Reading the interface between an antibody Fv and a ferredoxin

The target is a ferredoxin from Actinomycetes: MSLGIEISEKCSGHGRCYVLEPGLFEPDDEGYAVALRTAVTGEADCASARRAATACPEGAILLTEVG

The starting binder is an antibody Fv: VH: EVQLVESGGGLVKPGGSLRLSCAASGFTFSKYWMSWVRQTPEKRLEWVATISPGGDETYFPDSVQGRFTISRDNAKNSLYLQMNSLRAEDTAVYYCARNFRGGLDRVIRSWGQGTTVTVSS VL: DIVMTQTPLSLSVTPGQPASISCKSSQSVVDEYGLSQLNWYLQKPGQSPQLLIYLALVRASGVPDRFSGSGSGTDFTLKISRVEAEDVGVYYCLQNLEYPLTFGGGTKVEIK

Folding the sequences together gives this model.
Amino acid sequence: MSLGIEISEKCSGHGRCYVLEPGLFEPDDEGYAVALRTAVTGEADCASARRAATACPEGAILLTEVG
Amino acid sequence: EVQLVESGGGLVKPGGSLRLSCAASGFTFSKYWMSWVRQTPEKRLEWVATISPGGDETYFPDSVQGRFTISRDNAKNSLYLQMNSLRAEDTAVYYCARNFRGGLDRVIRSWGQGTTVTVSS
Amino acid sequence: DIVMTQTPLSLSVTPGQPASISCKSSQSVVDEYGLSQLNWYLQKPGQSPQLLIYLALVRASGVPDRFSGSGSGTDFTLKISRVEAEDVGVYYCLQNLEYPLTFGGGTKVEIK
């Protein structure tokens, strides 16, 4: 299973995703989240991506199933 | 690049007034919370004031509440601190600061070079 | 008001050795999202303060990876894995959970 990762314009820069999942997300110069990868595979990484998306208060992390 | 340039510091007697200015450039000034922070001669840092992007929310510690006013002119990219009824303990270097925007808007991100205010007889 | 207590007041470090600075708050600085609203700043000699760490854990852009933050709630640590000459100055913690925003008293780091 693979998930595509996109960060939408709704991001307000709370920092929850990159504190929670620093292996998948990092801050930019303004504190907004940036995905380190555009896709992840495997159960562990997909679970991490879903945790980050659920924790985002604006719903700014968009996950799409691939293939 | 973000630039914050303070001005208006000087020597003033107790009970006097002084207005500090901060000229901002290199970012969209009107989108950011802005702060003033001062550093005493003993090198202690003290937060002095914060103002919202629109200018409609302001916050102060008790030590300056009622004596200091923070304001901004978004058309001129300028932040101001009006200081009235000055006391010797207000002697400090005053820094203009830009906070992050969004959910981190109480995190002070960038600091100017400071302007010195000395309150002495 | 949340009181921030830093220790030690100063420390003298041999170049290349680690350093550790403590910051303790009088009450929890954890926000509604479970994040600690705790920042670290460095003021080098003759300069204004610069942000090193925010949210207790996150390095600001441009900050070398020898700097790291840890802790949650009330007890926080800033570590420098290998102190360099450019790291001298005064380090401050700041809580930004609630107004008034409050700083620790500072920790002076110097090279011996």

HC and LC denote the binder's heavy and light chains, each numbered sequentially. Every structure and binding outcome here is computed, and none is measured.

The site takes in target loop residues S12 to G15, D29, E30 and P57, helix residues R16, Y18 and V19, and strand residues P27, G31 and Y32. At the start, HC Y32, R98 and F100 gather around target E30, while CDR-H3 also reaches target S12 and G31. CDR-L1 lies over target H14 and R16, and CDR-L2 covers target Y18 and V19.

What HC R101K does to predicted binding, relative to the starting design, is essentially nothing. The arginine in CDR-H3 only grazes target Y32, and the lysine rests against it more fully. Both are long and positively charged, which may be why the exchange matters so little. It is not kept.

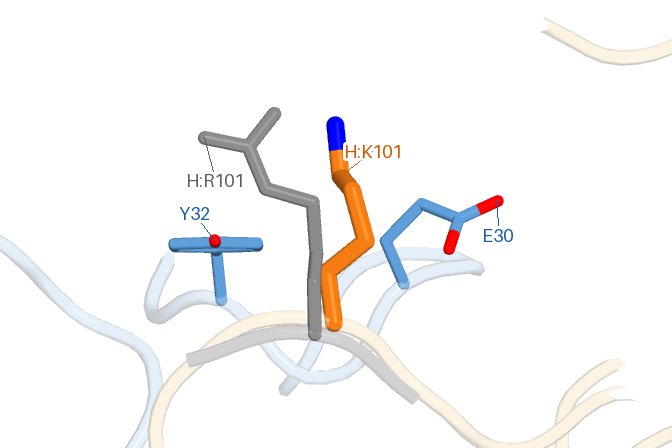
HC R101K beside target E30 and Y32, with the old side chain gray, the new one orange and target residues blue. Throughout, dashed lines are the polar contacts of just the one model drawn; the text follows the consensus of the predictions, so the two can differ.

Carrying HC F100H + HC R109K + LC Y33N, the Fv is probably a weaker binder than the starting design. HC F100 lies against target E30, and HC R109 brushes target D29. LC Y33 hydrogen bonds to target H14, covers H14 and P57, and bonds to R16 through its backbone. Asparagine offers much less surface than tyrosine, a plausible cost, but the variant cannot be placed reliably and no mutation can be singled out.

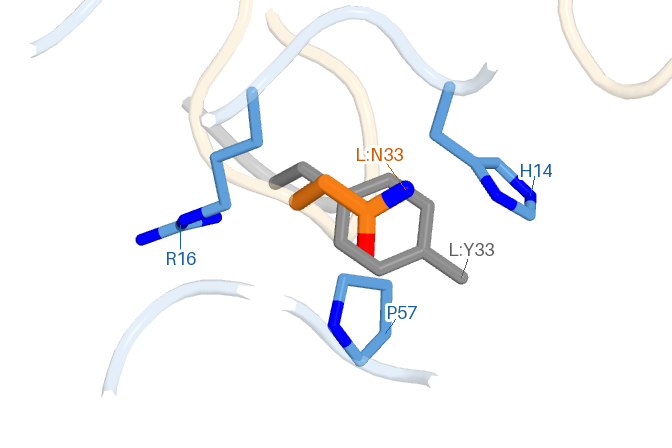
LC Y33N with target H14, R16 and P57.

For HC L104S + HC R109S + LC Y54L, the expected effect on affinity is detrimental. Before the change, HC L104 sits against target G31 and framework residue LC Y54 against target Y18. All three side chains shrink, which may leave gaps, although the new contacts are uncertain. The starting design stays.

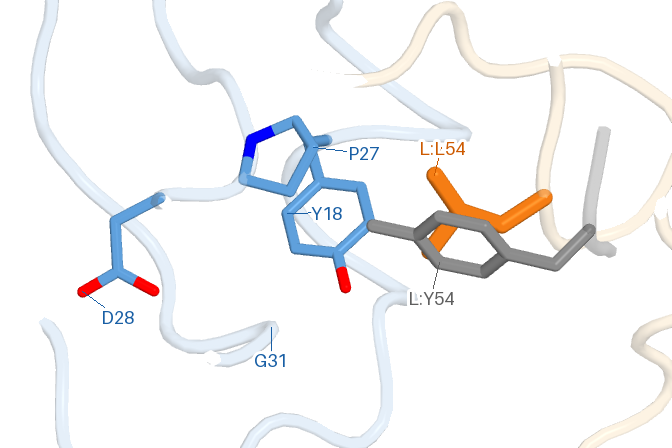
LC Y54L with target Y18, P27, D28 and G31.

HC G102A does essentially nothing to predicted binding. The glycine skims target S12 and Y32, and the alanine skims only S12. There seems to be room for a methyl group in this part of CDR-H3, but it brings no evident benefit alone and is not kept.

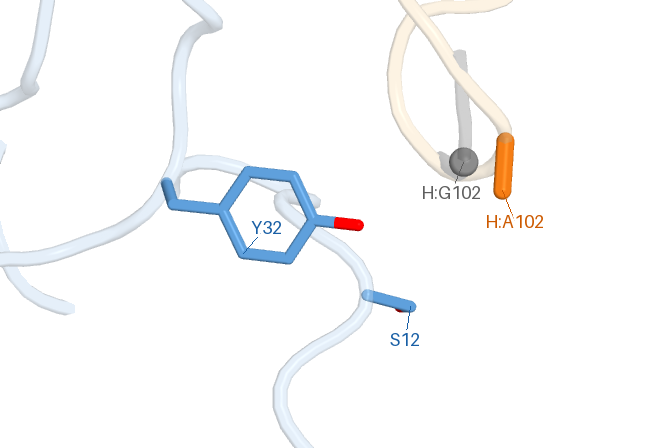
HC G102A with target S12 and Y32.

With HC G102A + HC G103S + LC L35S, the Fv is probably a far stronger binder than the starting design. HC G103 offers only a backbone hydrogen bond to target S12. Serine keeps it, adds bonds to the S12 backbone and to the S12 and H14 side chains, and nestles against both residues. HC A102 now presses on target S12 too. LC S35 trades leucine's contact with target G15, R16 and V19 for a hydrogen bond to R16.

The surroundings shift as well. HC R109 takes over the salt bridge to target E30 from HC R98 and bonds to the target D29 backbone. LC G34 gains a backbone bond to target R16, while LC Y33 loses its bond to target H14. Small hydroxyl side chains plausibly suit this polar surface. Since the alanine was neutral alone, the gain seems to need one or both serines. This variant becomes the best design so far.

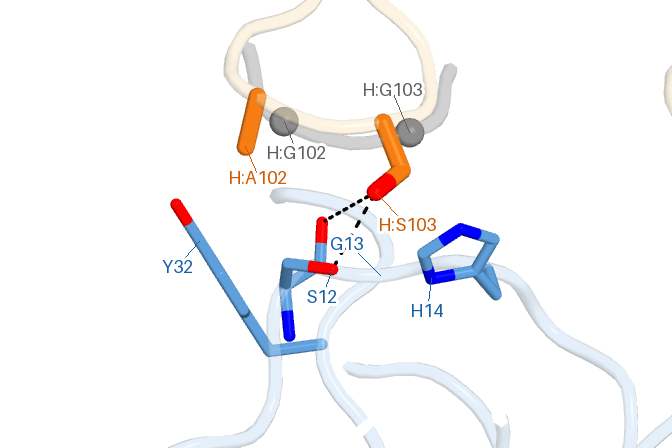
HC G103S and HC G102A with target S12, G13, H14 and Y32.

The expected effect of HC F100W + LC Y33H + LC L55K on affinity is strongly detrimental, and the variant is set aside. It enlarges the ring next to target E30, shrinks the one covering target H14, R16 and P57, and puts a charge where leucine meets target V19. Lysine is a poor chemical match for valine, but with no dependable model of the complex, any of the three could be responsible.

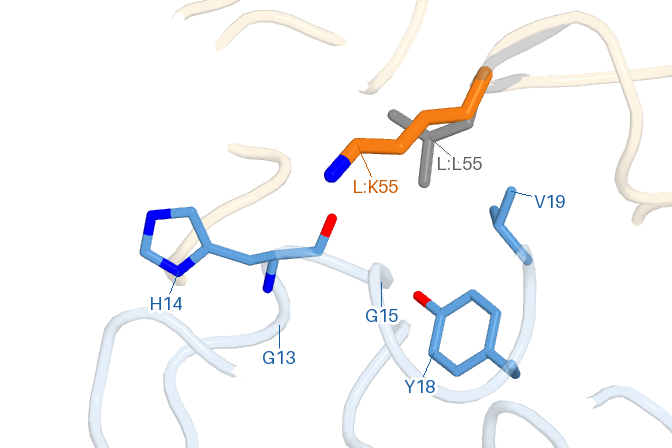
LC L55K, laid onto the earlier design's pose, with target G15, Y18 and V19.

What HC R101Y + LC G34W + LC Y54A + LC L55I does to predicted binding, relative to the best design so far, is reduce it sharply. HC R101 and LC Y54 touch the target only lightly, whereas LC G34 bonds to target R16 through its backbone and LC L55 rests on target V19. Tryptophan in place of glycine could crowd CDR-L1, though the new arrangement is too uncertain to tell. None of these is kept.

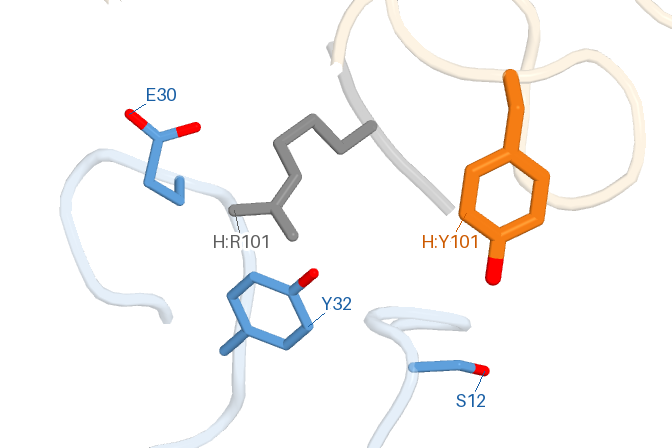
HC R101Y, laid onto the earlier design's pose, with target S12, E30 and Y32.

Carrying HC L104Q alone, the Fv is probably a much weaker binder than the best design so far. The leucine lies against target G13 and G31, where the absence of side chains lets a nonpolar group approach the backbone closely. Glutamine yields no trustworthy placement. A reasonable inference is that its amide gives up water here without finding hydrogen bond partners. Leucine stays.

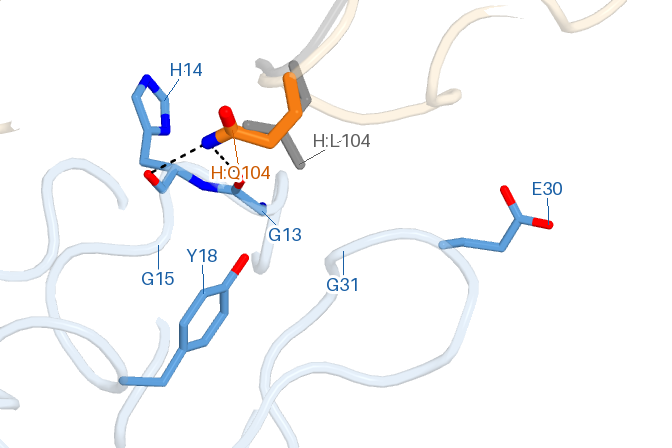
HC L104Q with target G13, Y18 and G31.

For LC L57V, the expected effect on affinity is beneficial. Leucine at this CDR-L2 position hardly reaches target V19, while valine sits against it. LC L55 also gains contact with target Y18, and LC Y33 loses its close fit against target R16. The shorter, branched side chain may let the loop settle more snugly on the helix. This is now the best design so far.

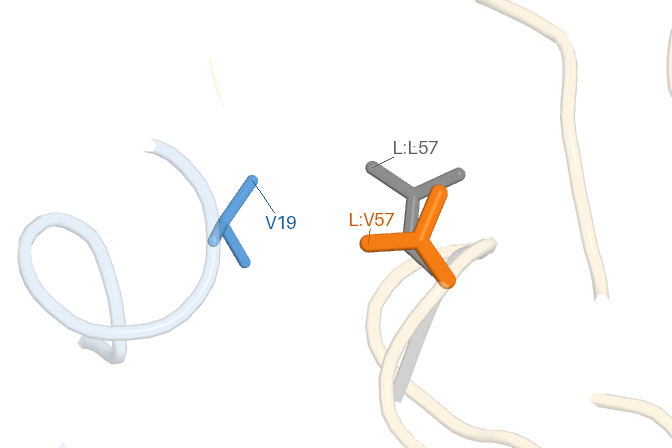
LC L57V with target V19.

HC F100P + HC S103G + LC S35L greatly reduces predicted binding and is dropped. It removes both serine hydroxyls, and so their means of bonding to target S12, H14 and R16. It also replaces the ring beside target E30 with a proline that constrains the CDR-H3 backbone. The result fits a useful role for the serines, but the proline confounds that reading and the new contacts are unresolved.

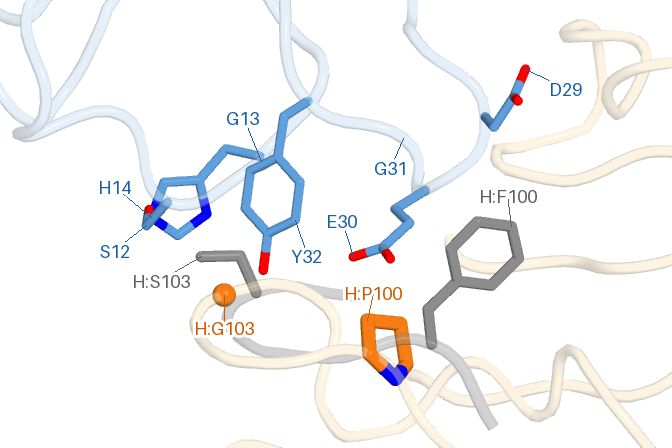
HC S103G and HC F100P with target S12, H14 and E30.

With LC G34D + LC Y54E + LC L55V, the Fv probably binds far more weakly than the best design so far, which stands. LC G34 has its backbone bond to target R16, LC Y54 skims target Y18, P27, D28 and G31, and LC L55 covers target Y18 and V19. Glutamate near target D28 might be repelled, and valine might fall short of the helix. Neither idea can be checked without a credible bound structure.

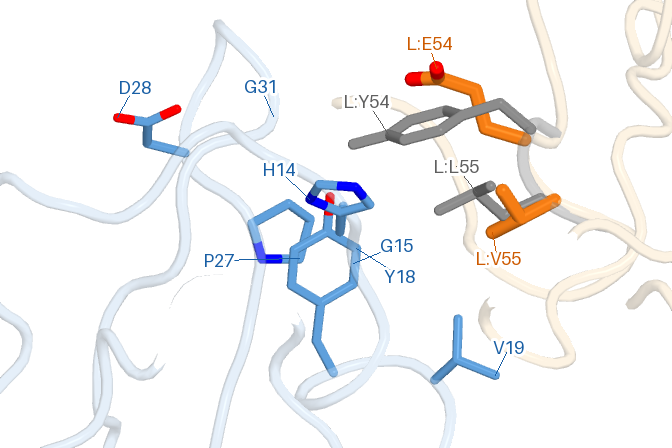
LC L55V and LC Y54E, laid onto the earlier design's pose, with target Y18, V19, P27 and D28.

The expected effect of HC F100Y + HC R101K + LC G34D + LC Q37K on affinity is beneficial. HC Y100 still lies against target E30, HC K101 remains peripheral, LC D34 keeps the backbone bond to target R16, and position LC 37 makes no lasting contact before or after. Meanwhile HC A102 loses contact with target Y32, LC L55 with target Y18, and LC S35 its bond to target R16.

These contacts do not explain the gain. Aspartate near target R16 could help electrostatically, but no salt bridge appears. LC G34D is at least tolerable in this company, which points toward the other two mutations in the previous variant. All four mutations pass into the best design so far.

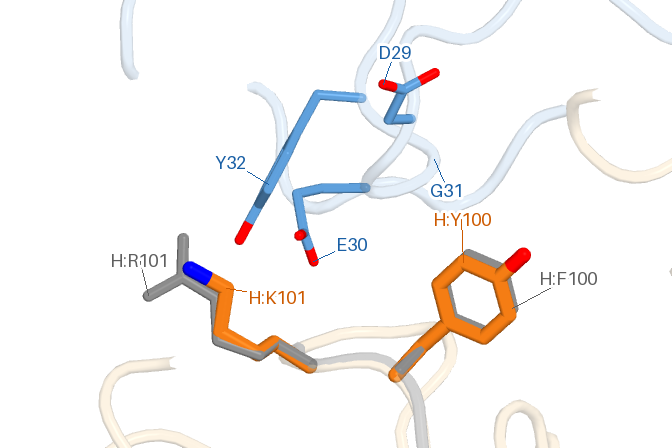
HC F100Y and HC R101K with target D29, E30, G31 and Y32.

What LC V58P does to predicted binding is reduce it greatly. Valine spans target Y18 and P27, while proline touches Y18 and V19 and leaves P27. LC Y54 gains contact with target Y18 and LC L55 with target G15, yet these do not compensate. Losing P27, or restricting the CDR-L2 backbone, may be the cost. Valine stays.

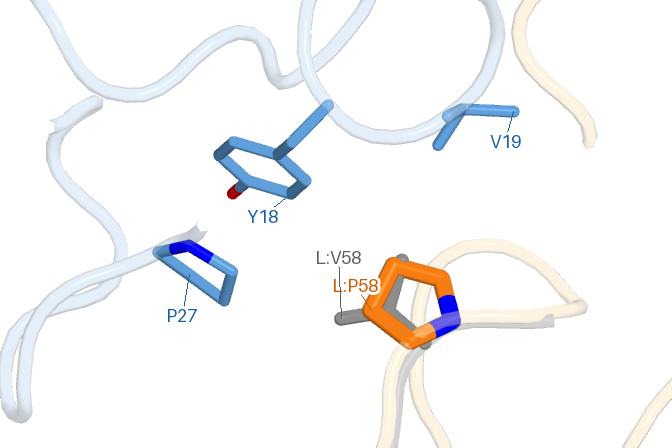
LC V58P with target Y18, V19 and P27.

Carrying HC A102I + HC R109F + LC S35H, the Fv is probably a far weaker binder than the best design so far. Isoleucine adds bulk where alanine already meets target S12, and histidine enlarges a residue that skirts target H14 and R16. Phenylalanine cannot reproduce arginine's salt bridge to target E30 or its bond to the D29 backbone. The variant has no convincing placement to separate these possible costs, and it is discarded.

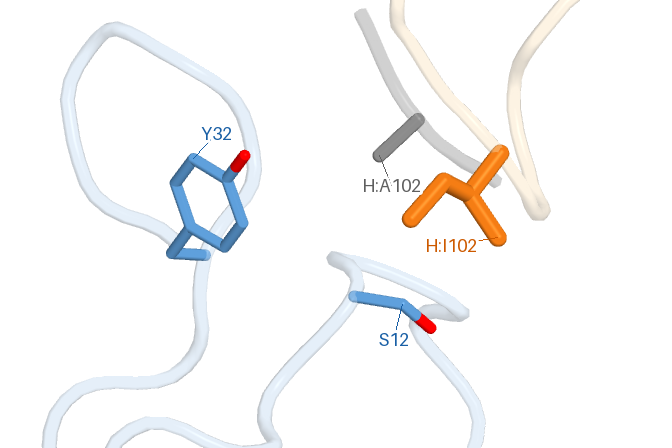
HC A102I with target S12 and Y32.

For HC S103N, the expected effect on affinity is strongly detrimental. Asparagine preserves most of serine's interactions with target S12 and H14, but loses the bond from its side chain to the S12 backbone. The size of the drop suggests a tight spot that fits a short hydroxyl better than a larger amide. Serine is retained.

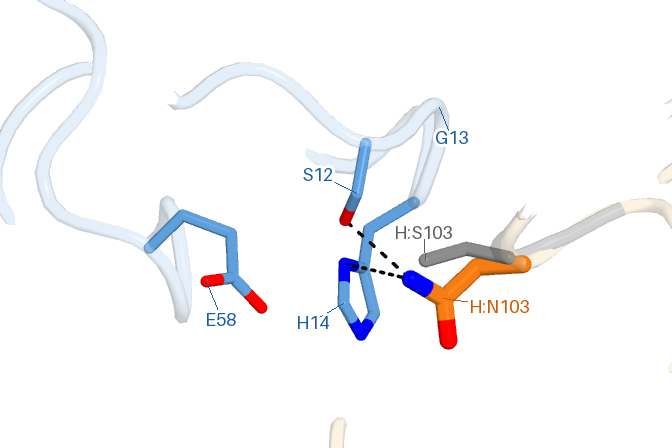
HC S103N with target S12, G13, H14 and E58.

HC K101N + HC L104I + HC R109K sharply reduces predicted binding and is not kept. Asparagine removes a charge near target E30, and isoleucine changes the shape presented to target G13 and G31. Lysine keeps its charge but lacks the broad guanidinium with which arginine engages target D29 and E30. The new contacts are uncertain, so the loss belongs to the set.

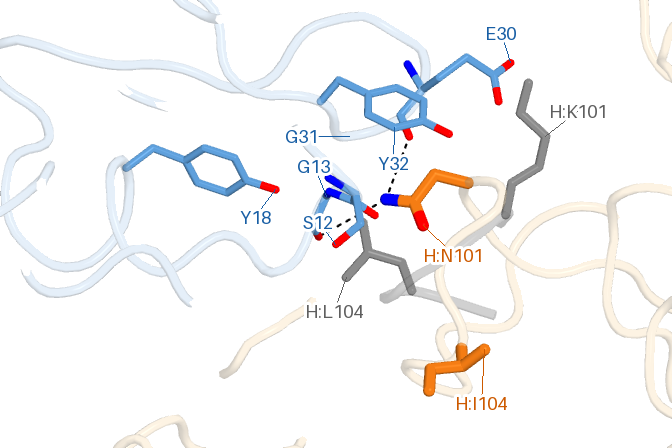
HC K101N and HC L104I with target G13, E30, G31 and Y32.

The best design overall carries HC F100Y + HC R101K + HC G102A + HC G103S + LC G34D + LC L35S + LC Q37K + LC L57V. It is predicted to bind far better than the starting design, with moderate confidence in the modelled interface.

Its sequence is: VH: EVQLVESGGGLVKPGGSLRLSCAASGFTFSKYWMSWVRQTPEKRLEWVATISPGGDETYFPDSVQGRFTISRDNAKNSLYLQMNSLRAEDTAVYYCARNYKASLDRVIRSWGQGTTVTVSS VL: DIVMTQTPLSLSVTPGQPASISCKSSQSVVDEYDSSKLNWYLQKPGQSPQLLIYLAVVRASGVPDRFSGSGSGTDFTLKISRVEAEDVGVYYCLQNLEYPLTFGGGTKVEIK

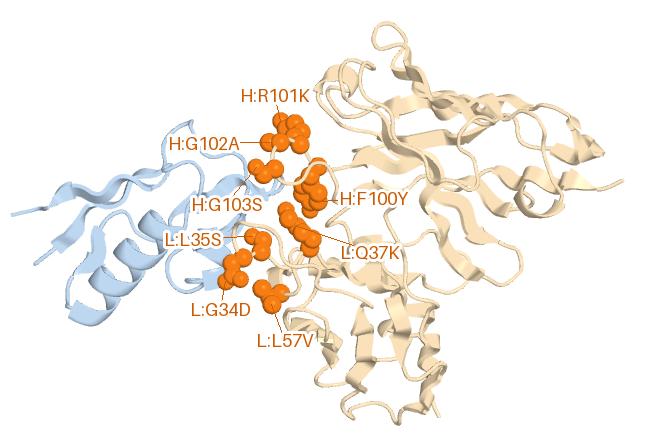
The final complex, with the target pale blue, the binder pale orange and side chains that differ from the start as orange spheres.

For this target, the predictions favor a small hydroxyl at HC 103 against target S12 and H14, with a small neighbor at HC 102 and leucine at HC 104 over target G13 and G31. Along the helix they favor nonpolar side chains: leucine at LC 55 and valine at LC 57 for target V19, and valine at LC 58 for target Y18 and P27.

The favored design surrounds target E30 with HC Y32, an aromatic ring at HC 100 and arginine at HC 109. LC S61 bonds to target D29, LC Y33 covers target H14 and P57, and the CDR-L1 backbone holds target R16. Support for these residues is less direct, since none is changed alone. The clearest things to avoid are an amide at HC 103 or HC 104 and proline at LC 58. Variants that replace HC R109, LC Y33, LC Y54 or LC L55 are also all predicted to bind more weakly, though always in combination with other mutations.